A lone arginine stands out on the face of the transcription elongation factor GreB, from Pseudomonadota, that is considered here. It sits in a loop beside strands where acidic side chains mix with small and medium-sized hydrophobic ones.

The target sequence was: MGRYRAPRPKGTPLITAAGEARLRAELDRLWRQERPVVALAVQDAAKNGDRSENGDYIYGKKRLREIDSRVRFISKRLEVLQVVREPPTDRTRIFFGATVEVEDQHAVSRTIRILGPDEFESSRGEVSIDAPIARALLGKSVGDCVNLESPGGLRELEVLAVSYLPTTPDTQAEKTPDETKPGED

The starting design, a 64-residue minibinder, was: QSFYLSEEQKLALKEYLNNSKQLAERFIEKLKESGDPEEKKEIIEKFYQRQERLFQKLKRFLNQ

The predicted pose of the binder on its target:
């Protein structure tokens, strides 16, 4: 009996230049680096007799299927993805690439960056443009309010700031405002 | 010629000015719609806090 796998929902075809580069690097690593090694390991494991009980063979075949599925997915996405290289003309409104600060009804603030579904990382404060919070915020400006349903109930969010400036790298976030050493002058 | 702003710094200043203007416009709208003196005090206090927040973000960026 074959396994059925539901198709993935279509994601908005927008991505940053950095996000595209990461996808292409993942594609190259999987196809040109990892897959050949795994394929050889599977071939070598197949020489060792009963394939159904050979752990190296079973694991290797599973990994090959995972690689092929991911490569196919990335390749299909890259065919339709549009790379957004510049901020919008109207930087006062929330569009793709915006860094947005919001405040809820409890005076709790949060900063998010709206990026593509193929690139965002929640650990960096990024959300997909397809996420409910991003959809509610698109087109809004400082001072606008939106309502968002969440598991904790209705949230009322006010837009505090919109920016398209580059963010500071994590290592630079540890530096003081006087980042040159006093003795260097 | 002893002081120049980078292109990023010029953009940050423009974004600050635009965001501050938008915030002021929304502030005026909220005051016009309010009739309650206590509500007006809260609107005014919040406006100052939000303007200060925008300015501090600009300051941190320019001091990098």
């Amino acid at each position: 009996m074959g396994r059925y796998r539901a198709p993935r929902p279509k994601g908005t075809p927008l991505i940053t230049a950095a996000g595209e580069a990461r996808l292409r690097a993942e594609l190259d690593r999987l196809w040109r680096q990892e897959r050949p090694v795994v394929a050889l390991a599977v071939q070598d494991a197949a020489k060792n007799g009963d394939r159904s009980e050979n752990g190296d063979y079973i694991y290797g075949k599973k990994r090959l299927r995972e690689i092929d599925s991911r490569v196919r997915f990335i390749s299909k996405r890259l065919e339709v993805l549009q790379v957004v290289r510049e901020p919008p003309t109207d930087r006062t409104r929330i569009f793709f690439g915006a860094t947005v600060e919001v405040e809820d009804q409890h005076a709790v603030s949060r900063t998010i960056r709206i990026l593509g579904p193929d690139e965002f990382e929640s650990s960096r404060g990024e959300v997909s443009i397809d996420a409910p919070i991003a959809r509610a915020l698109l087109g809004k400006s400082v001072g606008d309010c939106v309502n968002l349903e969440s598991p904790g109930g209705l949230r009322e969010l006010e837009v505090l700031a919109v920016s398209y400036l580059p963010t500071t790298p994590d290592t630079q976030a540890e530096k003081t405002p006087d980042e040159t050493k006093p003795g260097e002058d | 010629q002893s002081f120049y702003l980078s292109e990023e710094q010029k953009l940050a200043l423009k974004e600050y000015l635009n965001n501050s203007k938008q915030l002021a416009e929304r502030f005026i709208e909220k005051l016009k719609e309010s009739g309650d003196p206590e509500e007006k005090k809260e609107i005014i206090e919040k406006f100052y806090q939000r303007q200060e927040r925008l300015f501090q973000k600009l300051k941190r960026f320019l001091n990098q």

The binder met this face with two helices. On helix 1, E15 formed a salt bridge with that arginine, target R91, while N19 and L23 lay against target V142. On helix 2, R50, R53 and K57 paired with the target's glutamates, and L54 covered target A161. All structures were computed, and whether an edit strengthened, weakened or maintained binding was likewise calculated rather than measured. Each design was made from the running best and compared with it.

The first design, A12S+Q64T, ranked lower than the start. Binder A12 had rested against target L165, and the terminal Q64 had hydrogen-bonded to target T168. Serine may suit a leucine neighbour less well, and threonine has a shorter reach, but no reliable pose emerged to support either idea.

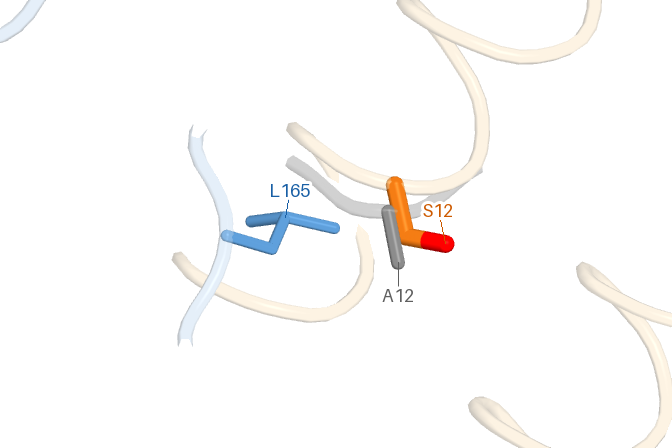
A12S beside target L165, with the old side chain gray, the new one orange and the target's residues blue. Throughout, dashed lines are the polar contacts of just the one model drawn; the discussion ignores those that don't recur across predictions.

N18K+L23K was expected to be a much weaker binder. These helix 1 positions had touched target T92 and V142, respectively. The variant could not be placed with confidence, although putting a charge where leucine had met valine was a plausible cost.

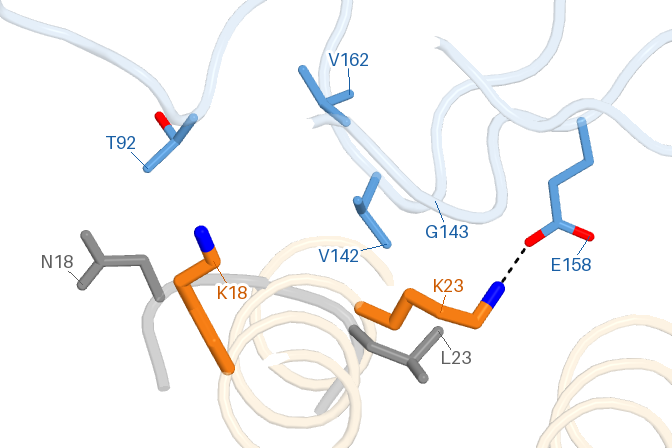
L23K and N18K with target T92, V142, G143, E158 and V162.

A12V+E15W+R26H+L54F ranked far lower. Tryptophan could not reproduce the salt bridge from E15 to target R91, and was ill suited to its hydrogen bonds with target S163 and the Y164 backbone. The other edits altered side chains facing target L165, G143 and A161, so with no dependable pose the blame could not be divided.

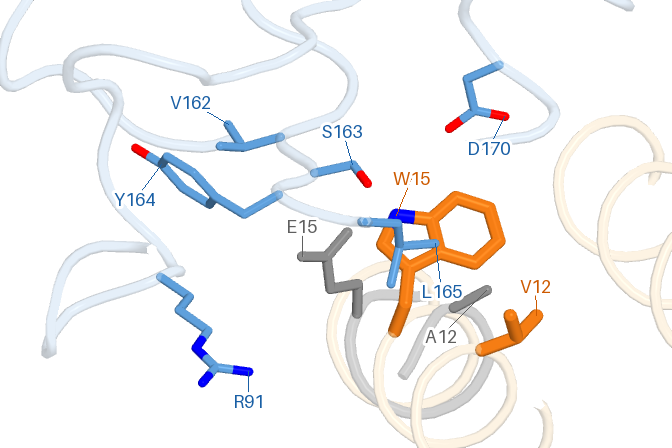
E15W and A12V near target R91, S163, Y164 and L165.

The pair E15P+R26W also ranked far lower. Proline removed the same carboxylate and may have distorted helix 1, while tryptophan brought a bulky ring where R26 had lain against target G143. The new contacts remained uncertain.

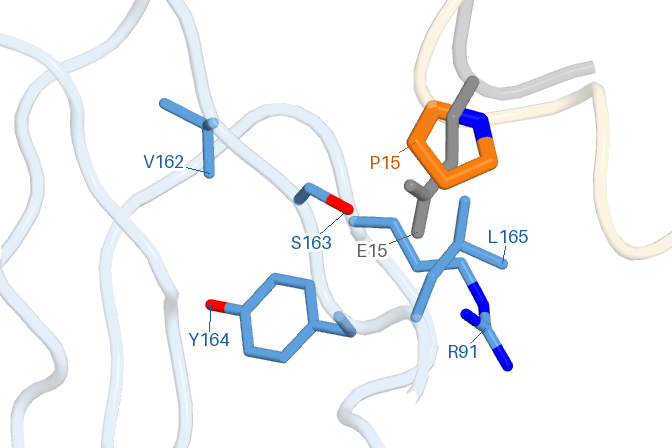
E15P laid onto the earlier design's pose, with target R91 and V162 to L165.

A much weaker binder was predicted for E8I+E15K+R50K+K57R. The model settled on no clear arrangement, but lysine at binder position 15 would have faced the like charge of target R91. The helix 2 edits kept their charges while changing the groups that had bridged from R50 to target E103 and E158, and from K57 to target E101.

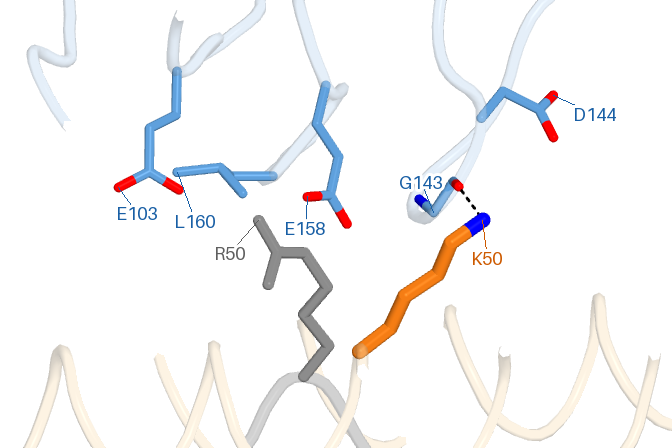
R50K among target E103, G143, D144, E158 and L160.

R50I+L54F ranked lower than the start. Isoleucine could not replace the salt bridges of R50, and phenylalanine added bulk where leucine had fitted against target A161. Either might have mattered, as the complex was not modelled with confidence.

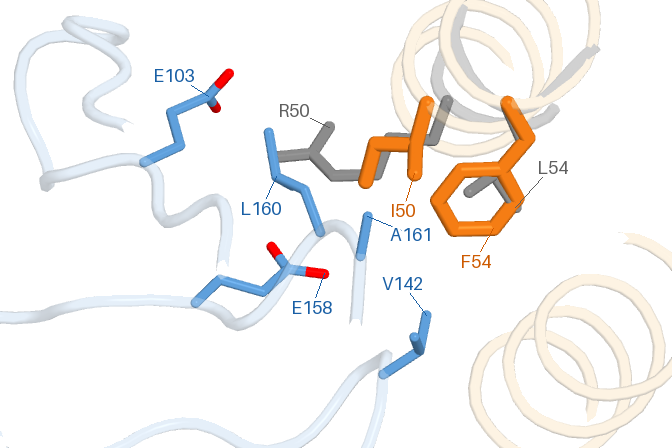
R50I and L54F laid onto the earlier design's pose, with target E103, E158, L160 and A161.

E8D+F55Y ranked higher and became the running best. Binder residue 8 only grazed target L165 and P166 before and after, and residue 55 on helix 2 had no consistent target contact in either form. The contacts did not explain the gain.

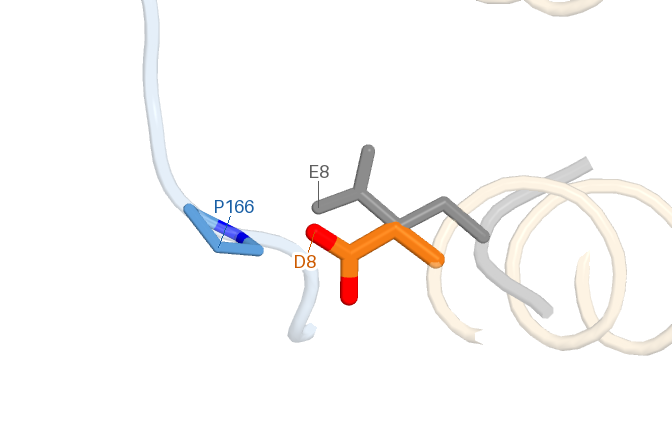
E8D beside target P166.

Made on this new background, D8V+L11Q+A12Y+Q22N was expected to be a weaker binder. Binder Q11 kept contact with target R91 and added L165, Y12 pressed on that same leucine, and N22 exchanged packing on target S141 for a hydrogen bond to T92. Meanwhile binder F61 lost its contact with target L165, suggesting that helix 1 had gained the leucine at the expense of helix 2.

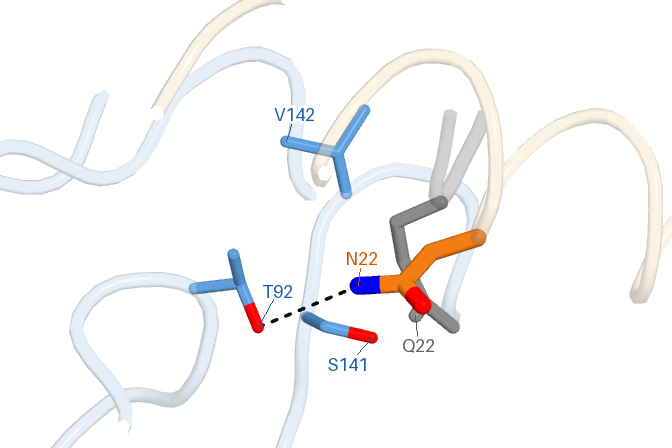
Q22N with target T92, S141 and V142.

K30S+R50D+K57R+F61Y ranked far below the running best. No trustworthy pose was obtained, but aspartate at binder position 50 would have placed a negative charge by target E103 and E158, the arginine's former partners. Repulsion was a likely contributor, though it was not separated from the edits facing target G143, E101 and L165.

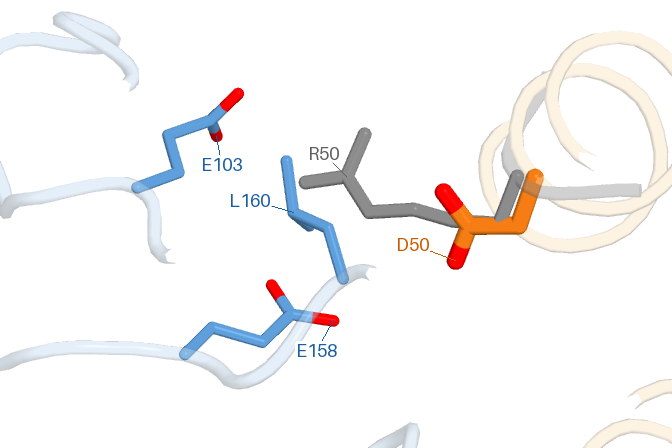
R50D laid onto the earlier design's pose, with target E103, E158 and L160.

The design N18Q+L23I+L54A+Q64M ranked lower. Binder L23 and L54 had covered target V142 and A161, and a differently branched isoleucine and a much smaller alanine may have filled those spaces less well. The pose was uncertain, leaving the effects near target T92 and T168 unknown.

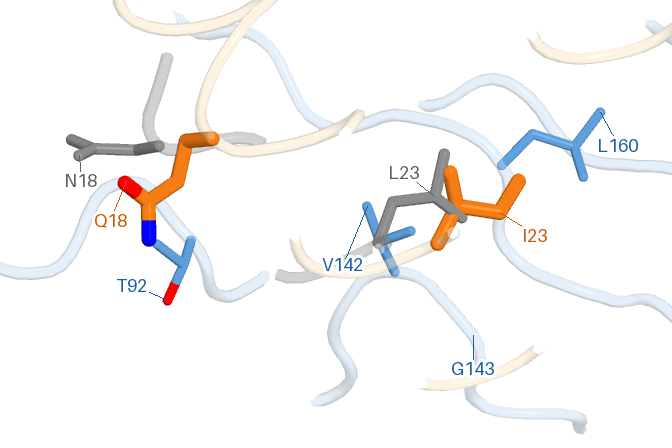
L23I and N18Q with target T92, V142, G143 and L160.

With N18S+L23R, the design was expected to be a much weaker binder. As with the earlier lysines, a charged side chain replaced the leucine on target V142 while the neighbour of target T92 also changed. No convincing pose resulted, but the parallel suggested that V142 prefers a nonpolar partner.

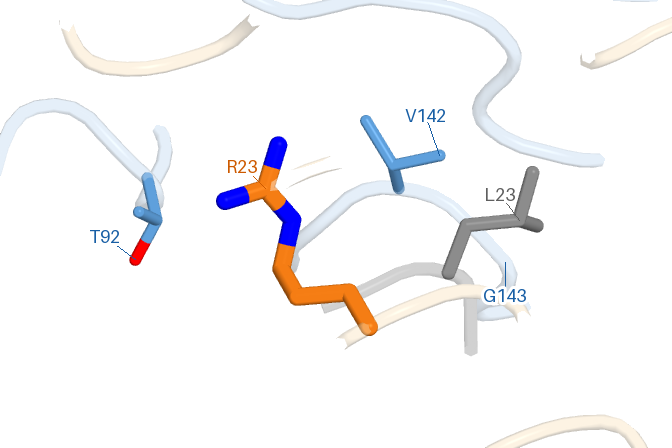
L23R laid onto the earlier design's pose, with target T92, V142 and G143.

N18D+R50I ranked far lower as well. Binder N18 had touched target T92, and R50 had combined packing on target L160 with salt bridges to E103 and E158. Isoleucine could at most have supplied the packing, although its actual contacts could not be established.

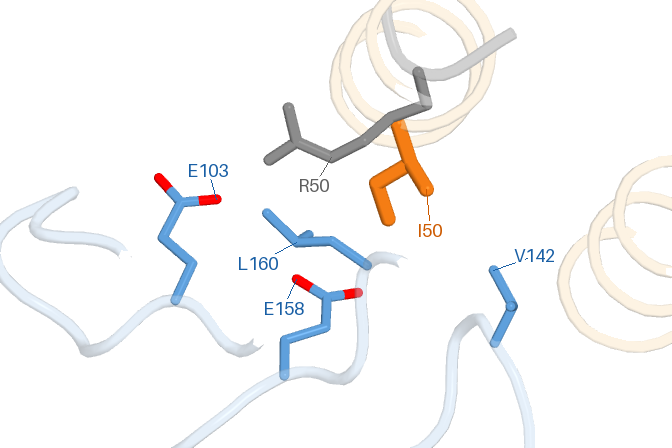
R50I among target E103, V142, E158 and L160.

D8E+Q22L+R53H+F61Y was expected to be a much stronger binder and became the running best, retaining Y55 while restoring E8. Binder R53 had formed a salt bridge with target E101 and a hydrogen bond to S109; H53 instead hydrogen-bonded to E101 and packed against it, staying in contact with target L160. Binder Y61 remained on target L165, reached T168 and hydrogen-bonded to the P166 backbone, presumably through its added hydroxyl.

On helix 1, L22 only brushed the target where glutamine had rested on S141. Binder R26 gained a hydrogen bond to the backbone of target V142, while binder N18 lost contact with target T92. The new rings may have helped by combining packing with hydrogen bonding, but no edit was tested alone.

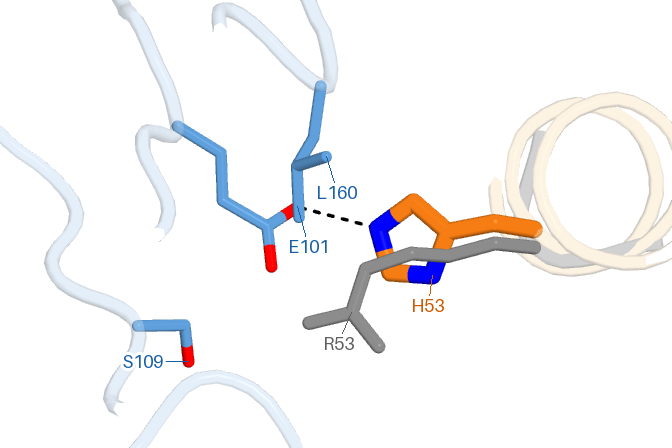
R53H with target E101, S109 and L160.

L23R+R50T ranked far lower than this running best. Binder R23 still lay on target V142 and T50 on target L160, but the salt bridges from position 50 were gone, as were the hydrogen bonds from binder R26 and Y61 to the target backbone. New contacts, including a salt bridge from binder K30 to target E158, apparently did not compensate.

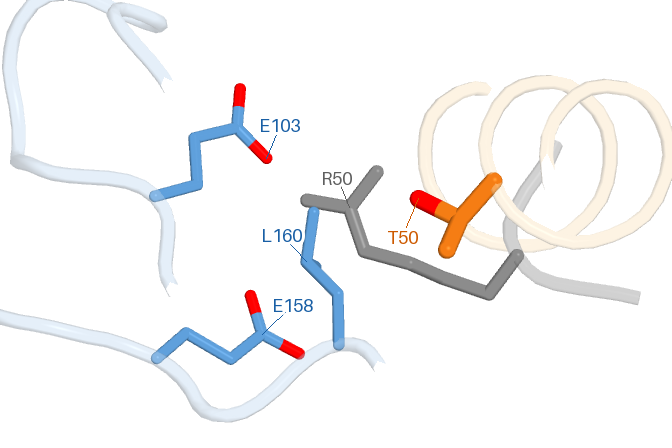
R50T with target E103, E158 and L160.

E8D+L11M ranked higher, and both edits were carried forward. Binder D8 now rested against target P166, which glutamate had only skimmed, and M11 reached target R91 as well as L165, perhaps because methionine is longer and more flexible than leucine. Binder A12 gained contact with target L165 as E15 lost it, and binder Y61 gave up its hydrogen bond to the target backbone, which therefore seemed dispensable.

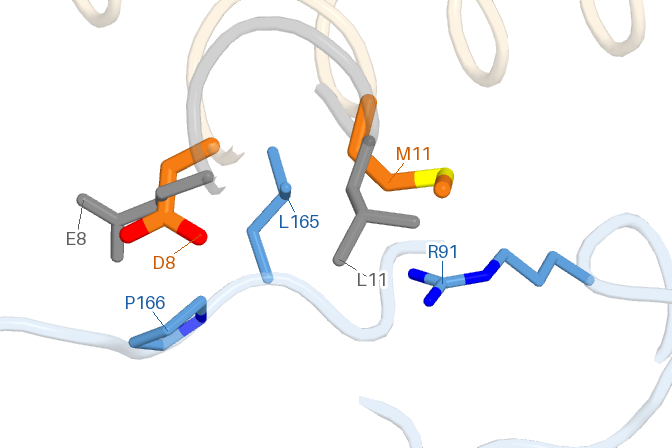
L11M and E8D with target R91, L165 and P166.

For H53R+L54F, the prediction was a much weaker binder. Binder R53 recovered its salt bridge with target E101 but lacked the histidine's packing, and F54 stayed on target A161. The binder shifted, losing the contact of D8 with target P166 and the salt bridges from R26 to target D144 and from K46 to target E158. Either edit could have caused the movement.

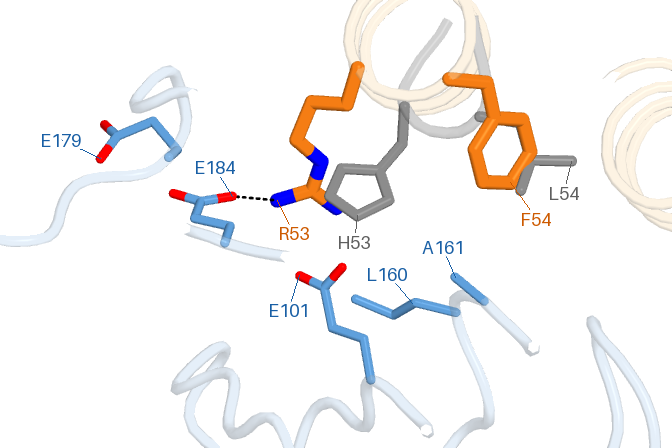
H53R and L54F near target E101, L160 and A161.

M11T+L54F ranked far lower. The short T11 kept target L165 but no longer reached R91, while F54 spread from target A161 onto V142 and L160. The pose moved again, breaking the salt bridge of binder R26 and taking binder K57 off target A161. The ring's wider contact may thus have reflected crowding.

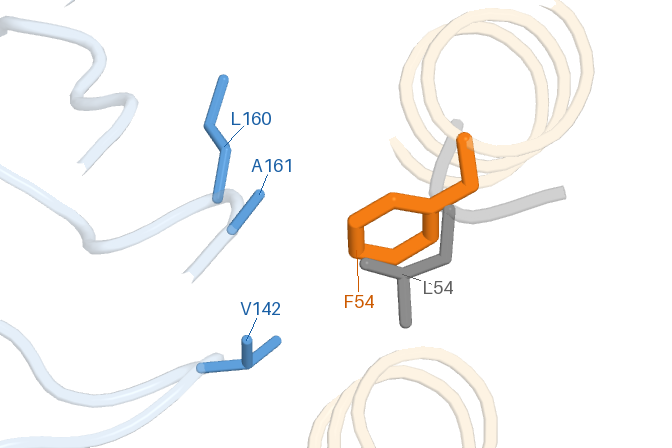
L54F against target V142, L160 and A161.

F47H+L54F was also expected to be a much weaker binder. Binder position 47 made no persistent target contact before or after, whereas F54 pressed on target L160 and A161. The binder was displaced, and its D8, K46 and K57 lost contacts with target P166, E158 and A161, respectively. An effect of H47 on the fold could not be excluded, but the recurring shift suggested that phenylalanine was too large for position 54.

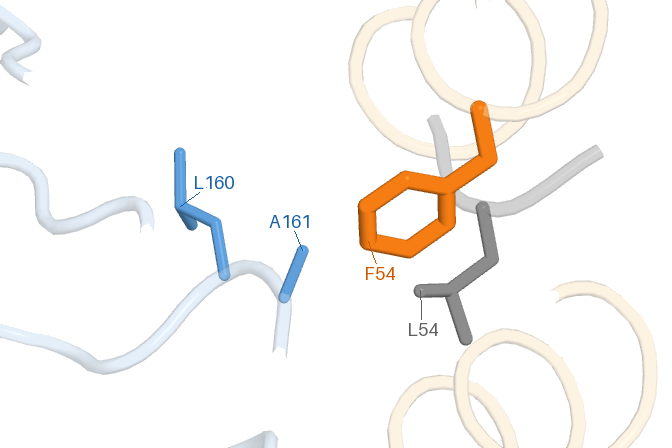
L54F against target L160 and A161.

The best design overall was the one obtained with E8D+L11M. It differed from the start by E8D+L11M+Q22L+R53H+F55Y+F61Y, ranked far higher than the start, and had a confidently predicted interface.

Its sequence was: QSFYLSEDQKMALKEYLNNSKLLAERFIEKLKESGDPEEKKEIIEKFYQRQEHLYQKLKRYLNQ

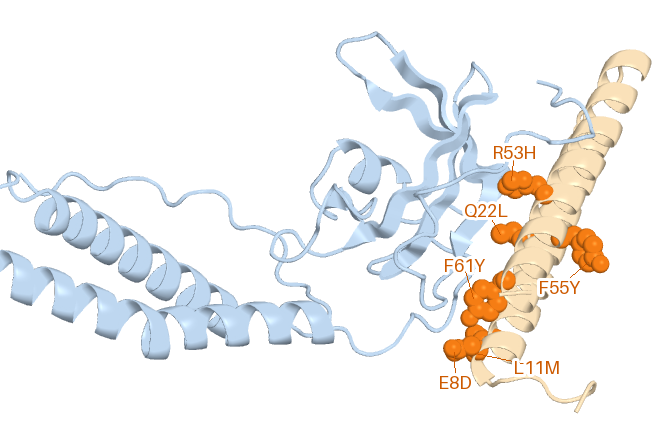
The whole final complex, with the target pale blue, the binder pale orange and the side chains that differ from the start as orange spheres.

The predictions favored a binder that matched this target's charges and fitted closely over its hydrophobic residues. On helix 1, that meant glutamate at position 15 for target R91, S163 and the Y164 backbone, and arginine at 26 for target D144 and the V142 backbone. Binder N19 hydrogen-bonded to the backbone of target V162 but was never varied. On helix 2, it meant arginine at 50 for target E103 and E158, supported by lysines at 46 and 57, and a medium-sized leucine at 54 over target A161. Histidine at 53 against target E101 and L160, and the binder's D8, M11, A12 and Y61 around target L165 and P166, completed the interface, although the edits among them were favored only in combination.

The predictions disfavored designs that replaced binder E15 or R50, put a positive charge in place of L23, or exchanged L54 for a much larger or smaller side chain. Each such edit came with others, so the firmest warnings were the most repeated ones: losing the arginine at position 50 and introducing phenylalanine at position 54.